# Mutations at the interface of an antibody Fv with PF0239

The starting design was an antibody Fv for which the calculation found no reliable placement on its target, the UPF0147 protein PF0239 from Pyrococcus furiosus. All structures and binding effects described here were predicted rather than measured, and may be mistaken.

Target sequence: MIVEVVVMTNIEERINQIIQVLREQVVQDTAVPRNIRRAAEQAIEALQNKEKEPAVRAADAIAILEEISEDPNMPLHTRTIIWEVLGALEQIK

Starting design: VH: QVQLVQSGAEVKKPGASVKVSCKAFGYTSTNYAIHWVRQAPGQGLEWVGWISMNYDIFNYAQKFQGRVTMTRDTSISTAYMELSRLRSDDTAVYYCARHSLRYRNRFIWGQGTMVTVSS VL: DIQMTQSPSSVSASVGDRVTIACRASESSIPLLNWYQQRPGKAPQLLIYADSNLQSGVPSRFSGSGSGTDFTLTINSLQPEDFATYYCQQFPFGALTFGGGTKLEIK

Folding the sequences together gives this model.
Amino acid sequence: MIVEVVVMTNIEERINQIIQVLREQVVQDTAVPRNIRRAAEQAIEALQNKEKEPAVRAADAIAILEEISEDPNMPLHTRTIIWEVLGALEQIK
Amino acid sequence: QVQLVQSGAEVKKPGASVKVSCKAFGYTSTNYAIHWVRQAPGQGLEWVGWISMNYDIFNYAQKFQGRVTMTRDTSISTAYMELSRLRSDDTAVYYCARHSLRYRNRFIWGQGTMVTVSS
Amino acid sequence: DIQMTQSPSSVSASVGDRVTIACRASESSIPLLNWYQQRPGKAPQLLIYADSNLQSGVPSRFSGSGSGTDFTLTINSLQPEDFATYYCQQFPFGALTFGGGTKLEIK
Repeated sequence: MIVEVVVMTNIEERINQIIQVLREQVVQDTAVPRNIRRAAEQAIEALQNKEKEPAVRAADAIAILEEISEDPNMPLHTRTIIWEVLGALEQIK
Repeated sequence: QVQLVQSGAEVKKPGASVKVSCKAFGYTSTNYAIHWVRQAPGQGLEWVGWISMNYDIFNYAQKFQGRVTMTRDTSISTAYMELSRLRSDDTAVYYCARHSLRYRNRFIWGQGTMVTVSS
Repeated sequence: DIQMTQSPSSVSASVGDRVTIACRASESSIPLLNWYQQRPGKAPQLLIYADSNLQSGVPSRFSGSGSGTDFTLTINSLQPEDFATYYCQQFPFGALTFGGGTKLEIK
């Protein structure tokens, strides 16, 4: 269905936007602790797993990011990015 | 069901401080943040800051840096906002709002606390 | 920081009308925009979260749309209880940012 194809395209675009934010704002930021950068890499890997449906990819990424979302060593700027990413992932059903 | 109950109305003179409390009921986890938002009479909503209940981690709006302090007491599920060096334009209703770290876009609001600053 | 501009600041309408309220963000971000209804003397109540999702218990006559910097709240077939002030809100960089509000008044 044309409507279903358009919806799936928009979902993949949203996933790619989230990946870009995680890569540019967390993974590549050397001021971010290594464990947090690694969690962001793992979340990107989960989101890129085309063998799974977008909702499953998002759920896997959420689980990974939630584990570090309360880390007291996370810089404030990074914490707000992770919160924003988690909110966006929540919308992928 | 989760409910936020705030302390009662306050009347203060300019130069004083006020400390407003926000107690969470019906909630057994500390995995949330409390935002403070104020609304002057006839005006819109203005964010003051937030504090994490799990950790003593906070972020204040630039306008309030140096005048606001946010604290929490997890043993009684209560967050506090203290505003010092009060001015008449600090007269407002002060709301707390619970923000779940898992569901970043869903907020539960307290009933509001009227703070009146007058000479 | 991101700034939110709502328009119009007020609107007069009748029961049964369709009303559209706009919210513009100063910068594009991952779209996490909420809409709130505030009745006089009450705390804000969440209507729409994350652009277009209805909060539990909110009537289907409310809908949210938009992306990027331009967002819209639509109220179809206004009811007497809908006369209130409406706010848009985003959570950029750990800060709650609100629009200036739109007061919906009975004509």

Numbering is sequential along each chain and follows no antibody scheme. Binder residues are marked VH or VL, and unmarked residues belong to the target. Each design was compared with the parent sequence, the best obtained up to that point.

## The heavy-chain loops, CDR-L2 and CDR-L3

VH Y55N+N59I, both in CDR-H2, fared as poorly in the calculation as the parent sequence. One mutation replaced an aromatic ring with a small amide, and the other replaced an amide with a branched hydrocarbon. The Fv still lacked a defined position, so no contacts could be assigned.

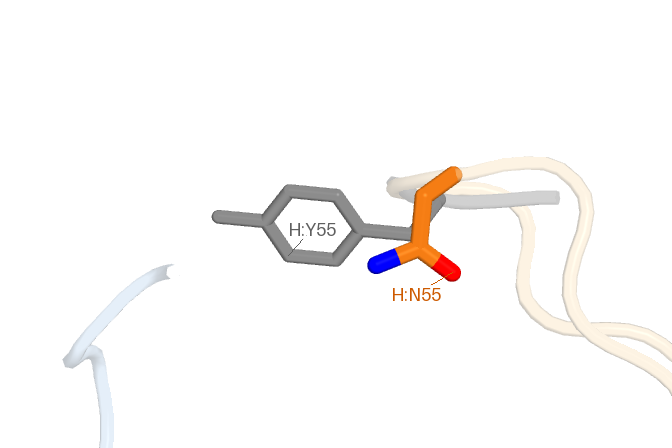
VH Y55N, with the old binder laid onto the new pose and no target residue near enough to draw; close-ups show old side chains in gray, new ones in orange and target residues in blue. Dashes in these pictures mark polar contacts in a single prediction; a bond that most other predictions lack is treated as absent in the text.

VH F58M + VL A50Y was neither favored nor disfavored. A flexible side chain in CDR-H2 and an added ring in CDR-L2 left the placement uncertain.

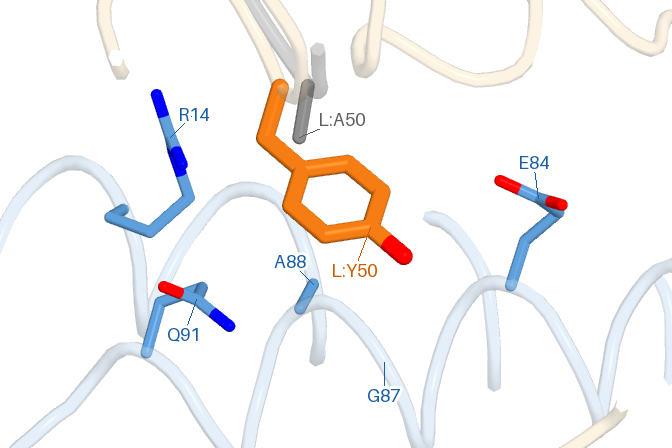
VL A50Y, with the old binder laid onto the new pose, beside target R14, E84, G87, A88 and Q91.

For VH H99L + VL G94L, the calculation showed no preference over the parent sequence. The leucines added nonpolar surface to CDR-H3 and CDR-L3, loops that often form the center of an antibody's binding site, but no dependable complex emerged.

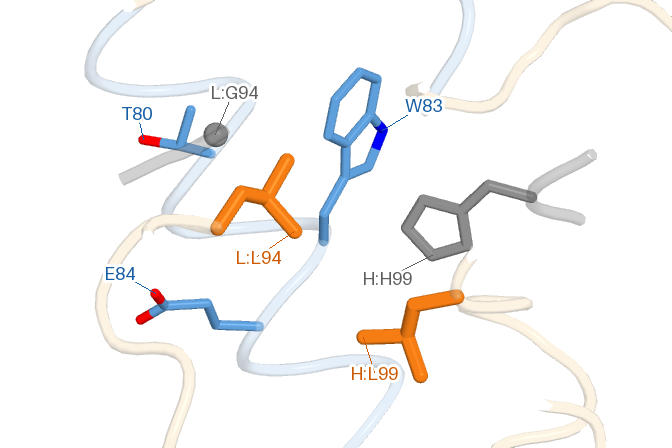
VL G94L and VH H99L with target T80, W83 and E84.

VH A33I+Y55K left the calculated outcome equally poor. More bulk in CDR-H1 and a positive charge in CDR-H2 did not settle the Fv on the target.

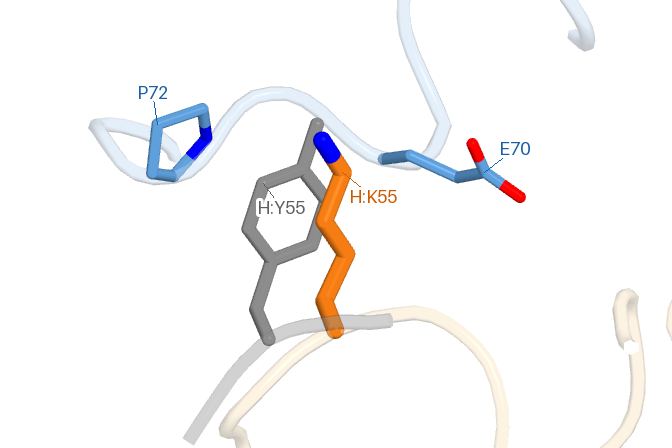
VH Y55K with target E70 and P72.

VH Y55N + VL F91V was neutral in the calculation. With aromatic rings removed from CDR-H2 and CDR-L3, the orientation remained unresolved. None of the mutations so far was kept.

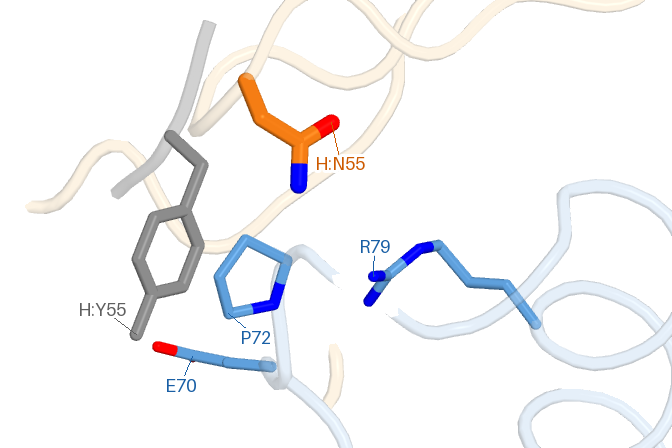
VH Y55N with target E70, P72 and R79.

VL F93R, in CDR-L3, was slightly favored by the calculation and was carried forward. The Fv could now be placed, with VL R93 forming a backbone hydrogen bond to E84. A positive side chain may have suited the surroundings of this glutamate better than phenylalanine, although the modelled contact was not a salt bridge.

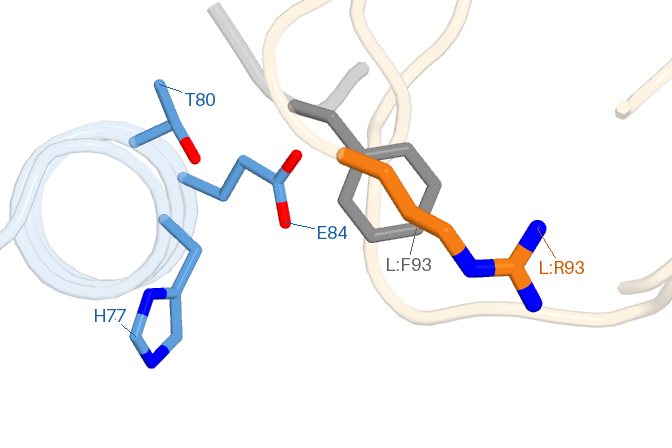
VL F93R with target H77, T80 and E84.

## The surface around E70, W83 and E84

The calculation favored VH S52Y, which entered the parent sequence. The serine in CDR-H2 had made no consistent contact, whereas the tyrosine packed against W83. As the only mutation, it accounted for the gain, probably because its ring could reach and cover a tryptophan surface that serine could not.

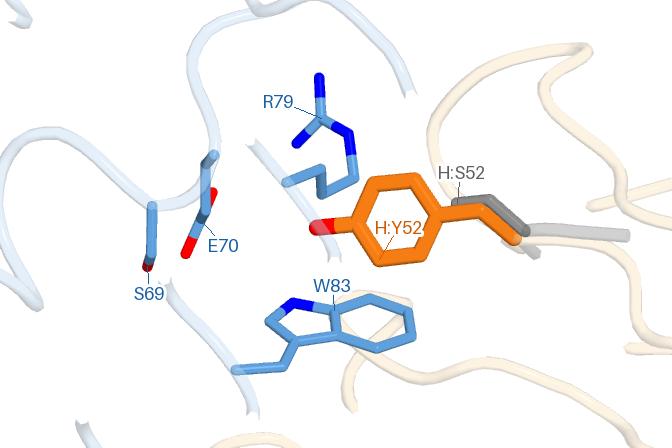
VH S52Y with target S69, E70, R79 and W83.

VH N54G + VL P31A was favored by a slight margin, and both mutations were kept. In CDR-H2, the glycine gave up the asparagine's marginal contact with E70. In CDR-L1, the alanine made a backbone hydrogen bond to E84, where the proline had had no stable partner. Proline lacks an amide hydrogen, so its replacement plausibly supplied a donor for the carboxylate, though neither mutation was tested alone. Elsewhere, VH I57 came to rest against R79 and VH N105 hydrogen-bonded to the G87 backbone, while VL R93 lost its bond to E84.

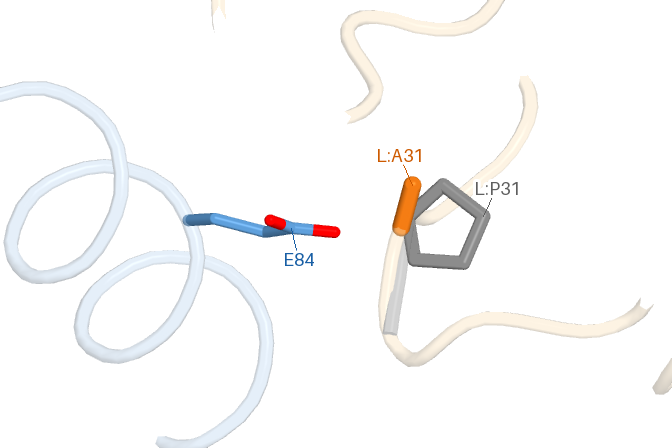
VL P31A with target E84.

VH N31L+H99N was strongly disfavored by the calculation and was discarded. In the parent sequence, VH N31 of CDR-H1 had packed against and hydrogen-bonded to E70, and VH H99 of CDR-H3 had lain against W83. The mutant could no longer be placed with confidence. A leucine side chain cannot form hydrogen bonds, and asparagine offers no ring to a tryptophan, so either mutation or both could have been responsible.

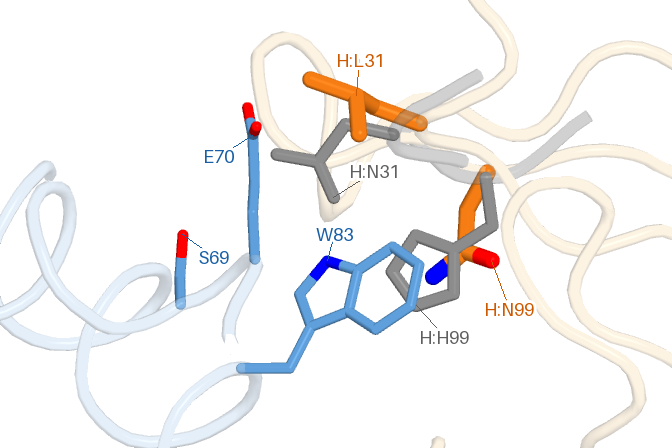
VH N31L+H99N with target S69, E70 and W83.

VL S29N+F91Y was disfavored, leaving the parent sequence in place. Both original residues had only grazed E84. VL N29 in CDR-L1 formed a backbone hydrogen bond to R14, and VL Y91 in CDR-L3 packed against T80. The heavy-chain contacts also shifted: VH Y52 met R79 and VH Y55 bonded to the backbone of P72 and M74, but VH N31 lost its hydrogen bond to E70, VH A33 left W83 and VH I57 left R79. The new contacts apparently did not make up for those displaced.

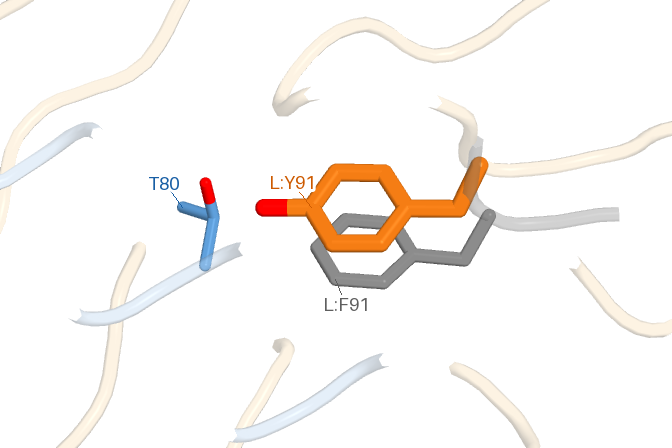
VL F91Y with target T80.

VH N31K+I57L was favored by the calculation and became the parent sequence. VH K31 still lay against E70, without the asparagine's hydrogen bond, while VH L57 in CDR-H2 kept the contact with R79 and extended to L76. VH Y52 gained packing and a hydrogen bond with E70, and VL L32 met G87. In exchange, VH R104 lost its salt bridge to E66 and its packing against G87, and VH N105 lost its bond to G87. Lysine may have complemented the acidic surface, and leucine's shape may have fitted L76 better, but their contributions were not separated.

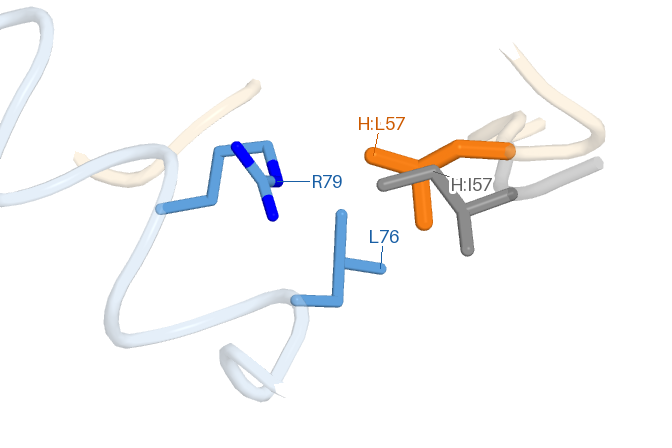
VH I57L with target L76 and R79.

## CDR-H3 and the light chain along the C-terminal helix

VH L101I+N105G made little difference to the calculation and was not retained. The isoleucine packed against W83 as the leucine had, and the glycine removed only a faint contact with E90. VH R102 gained salt bridges to E66 and E90, while VH K31 and VL L32 lost their packing against E70 and Q91, respectively, and VL A31 lost its bond to E84. These gains and losses may have roughly cancelled.

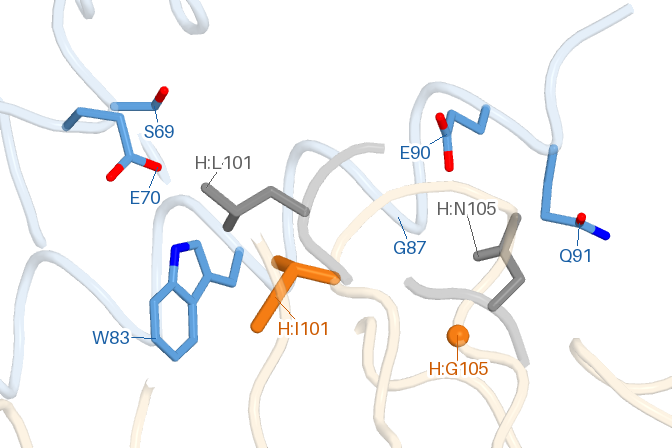
VH L101I+N105G with target S69, E70, W83, G87, E90 and Q91.

The calculation favored VH R104M + VL S29R, and both mutations were carried forward. VH R104 had by then only brushed E90, whereas the methionine lay across W83, L86 and G87. A flexible nonpolar chain seemed well matched to this patch, where glycine leaves room on the helix surface. In CDR-L1, VL R29 turned a marginal contact with E84 into a salt bridge. Either mutation could have driven the gain. VH H99 also gained packing against W83, and VH K31 and VH L101 against E66, although VH L57 and VH N59 withdrew from L76 and VL I30 from Q17.

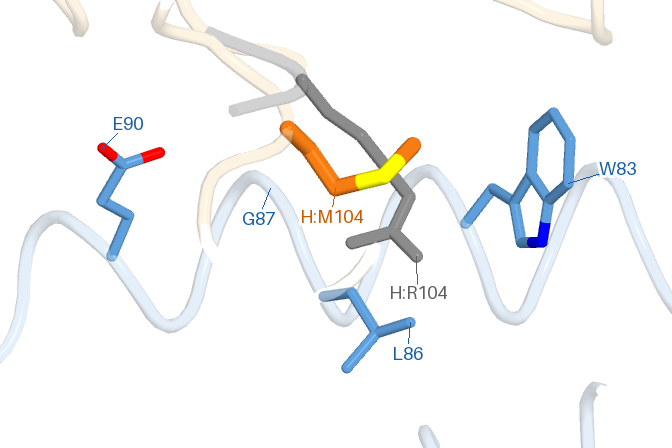
VH R104M with target W83, L86, G87 and E90.

VL N53W+G94N was about neutral and was set aside. In CDR-L2, tryptophan exchanged a hydrogen bond to K93 for packing against the same residue. In CDR-L3, asparagine made fuller contact with T80 than glycine had. Among other shifts, VL Y49 traded packing against E90 for a hydrogen bond to K93, and VH R106 lost its salt bridge to E90. The larger side chains thus appeared to redistribute contacts without net benefit.

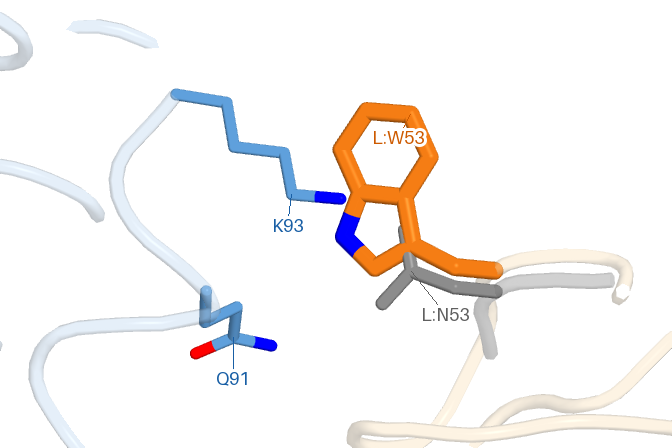
VL N53W with target Q91 and K93.

## The charged flanks at R79 and E90

VH Y55D + VL R29T was neither clearly favored nor disfavored, and the parent sequence stood. VH Y55 had rested against E70 and P72, and the aspartate instead formed a salt bridge with R79. VH L57 and VH N59 also returned to L76. The threonine, however, gave up the salt bridge to E84 and scarcely reached that residue. One charge pair may simply have compensated for the other.

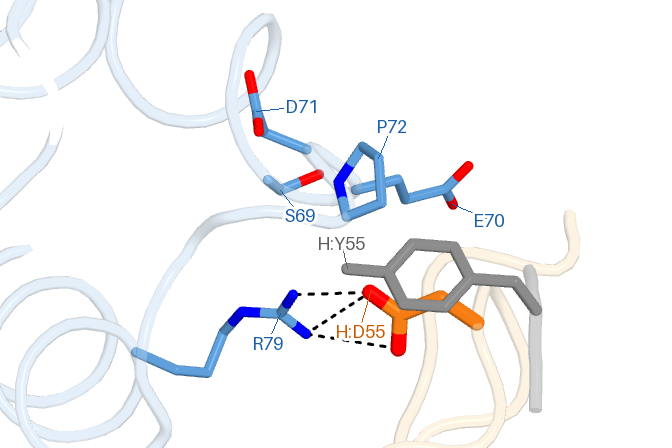
VH Y55D with target S69, E70, D71, P72 and R79.

The calculation was essentially indifferent to VH Y103A, which was not kept. Tyrosine and alanine both only skimmed E90, suggesting that this CDR-H3 ring contributed little. Contacts rearranged elsewhere, with VH K31 gaining a salt bridge to E70 as VH Y52 lost its hydrogen bond there.

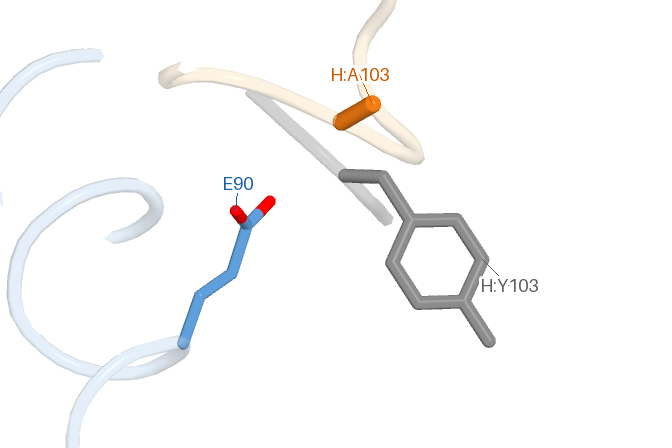
VH Y103A with target E90.

VH Y55D+Y103Q was favored by the calculation and was adopted. VH D55 again traded packing against E70 and P72 for a salt bridge with R79, this time with VL R29 retained. VH Q103 made a backbone hydrogen bond to E90 in place of the tyrosine's glancing contact. Packing was gained between VH L57 and L76, VH R102 and E66, and VL I30 and Q17. VH K31 left E70, and E90 lost its packing with VH N105 and its salt bridge with VH R106. Pairing R79 and E84 at the same time was a plausible source of the gain, but the glutamine may also have contributed.

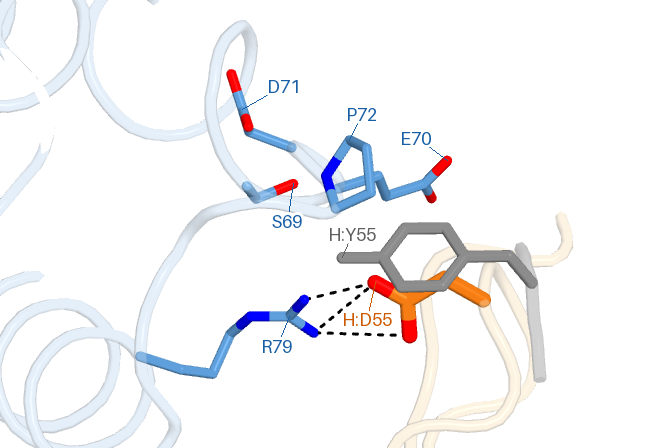
VH Y55D beside target S69, E70, D71, P72 and R79.

## The assembled interface

This last design was the best overall. It was strongly favored over the starting design, and its interface was predicted with confidence.

Final design: VH: QVQLVQSGAEVKKPGASVKVSCKAFGYTSTKYAIHWVRQAPGQGLEWVGWIYMGDDLFNYAQKFQGRVTMTRDTSISTAYMELSRLRSDDTAVYYCARHSLRQMNRFIWGQGTMVTVSS VL: DIQMTQSPSSVSASVGDRVTIACRASESRIALLNWYQQRPGKAPQLLIYADSNLQSGVPSRFSGSGSGTDFTLTINSLQPEDFATYYCQQFPRGALTFGGGTKLEIK

It carried VH N31K+S52Y+N54G+Y55D+I57L+Y103Q+R104M and VL S29R+P31A+F93R.

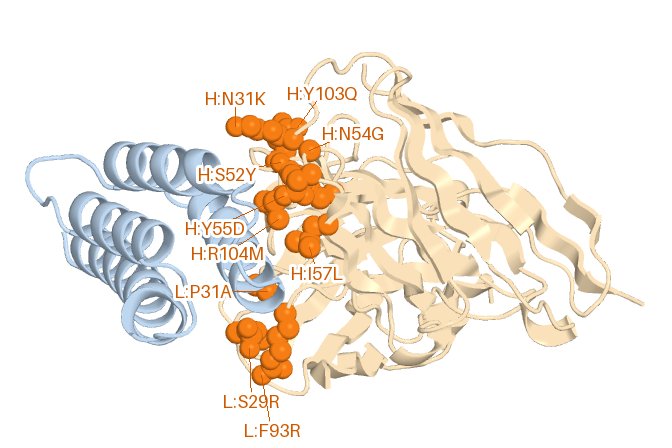
The whole final complex, with the target in pale blue, the binder in pale orange and side chains that differ from the start as orange spheres.

The predictions favored a binder that surrounded W83 with aromatic and nonpolar side chains, supplied here by VH A33, VH W50, VH Y52, VH H99, VH L101, VH M104 and VL F91. The tyrosine at VH 52 had the clearest individual support. Aliphatic residues extended this core, with VH L57 against L76 and R79, and VL I30 against Q17, V21, V85 and A88.

Around the core, the favored designs matched the target's charges: basic VH K31 and VH R102 at E66, acidic VH D55 at R79, and basic VL R29 at E84. Hydrogen bonds linked VH Y52 to E70, VL R93 to E84, and VH residues 103 to 105 to E90. Several used the backbone, so they said less about which side chain was needed.

The predictions argued against replacing polar VH 31 and the ring at VH 99 together, and against VL S29N+F91Y, whose new contacts came with losses at E70 and W83. They gave no reason to add bulk near K93 and T80, or to keep an aromatic ring at VH 103.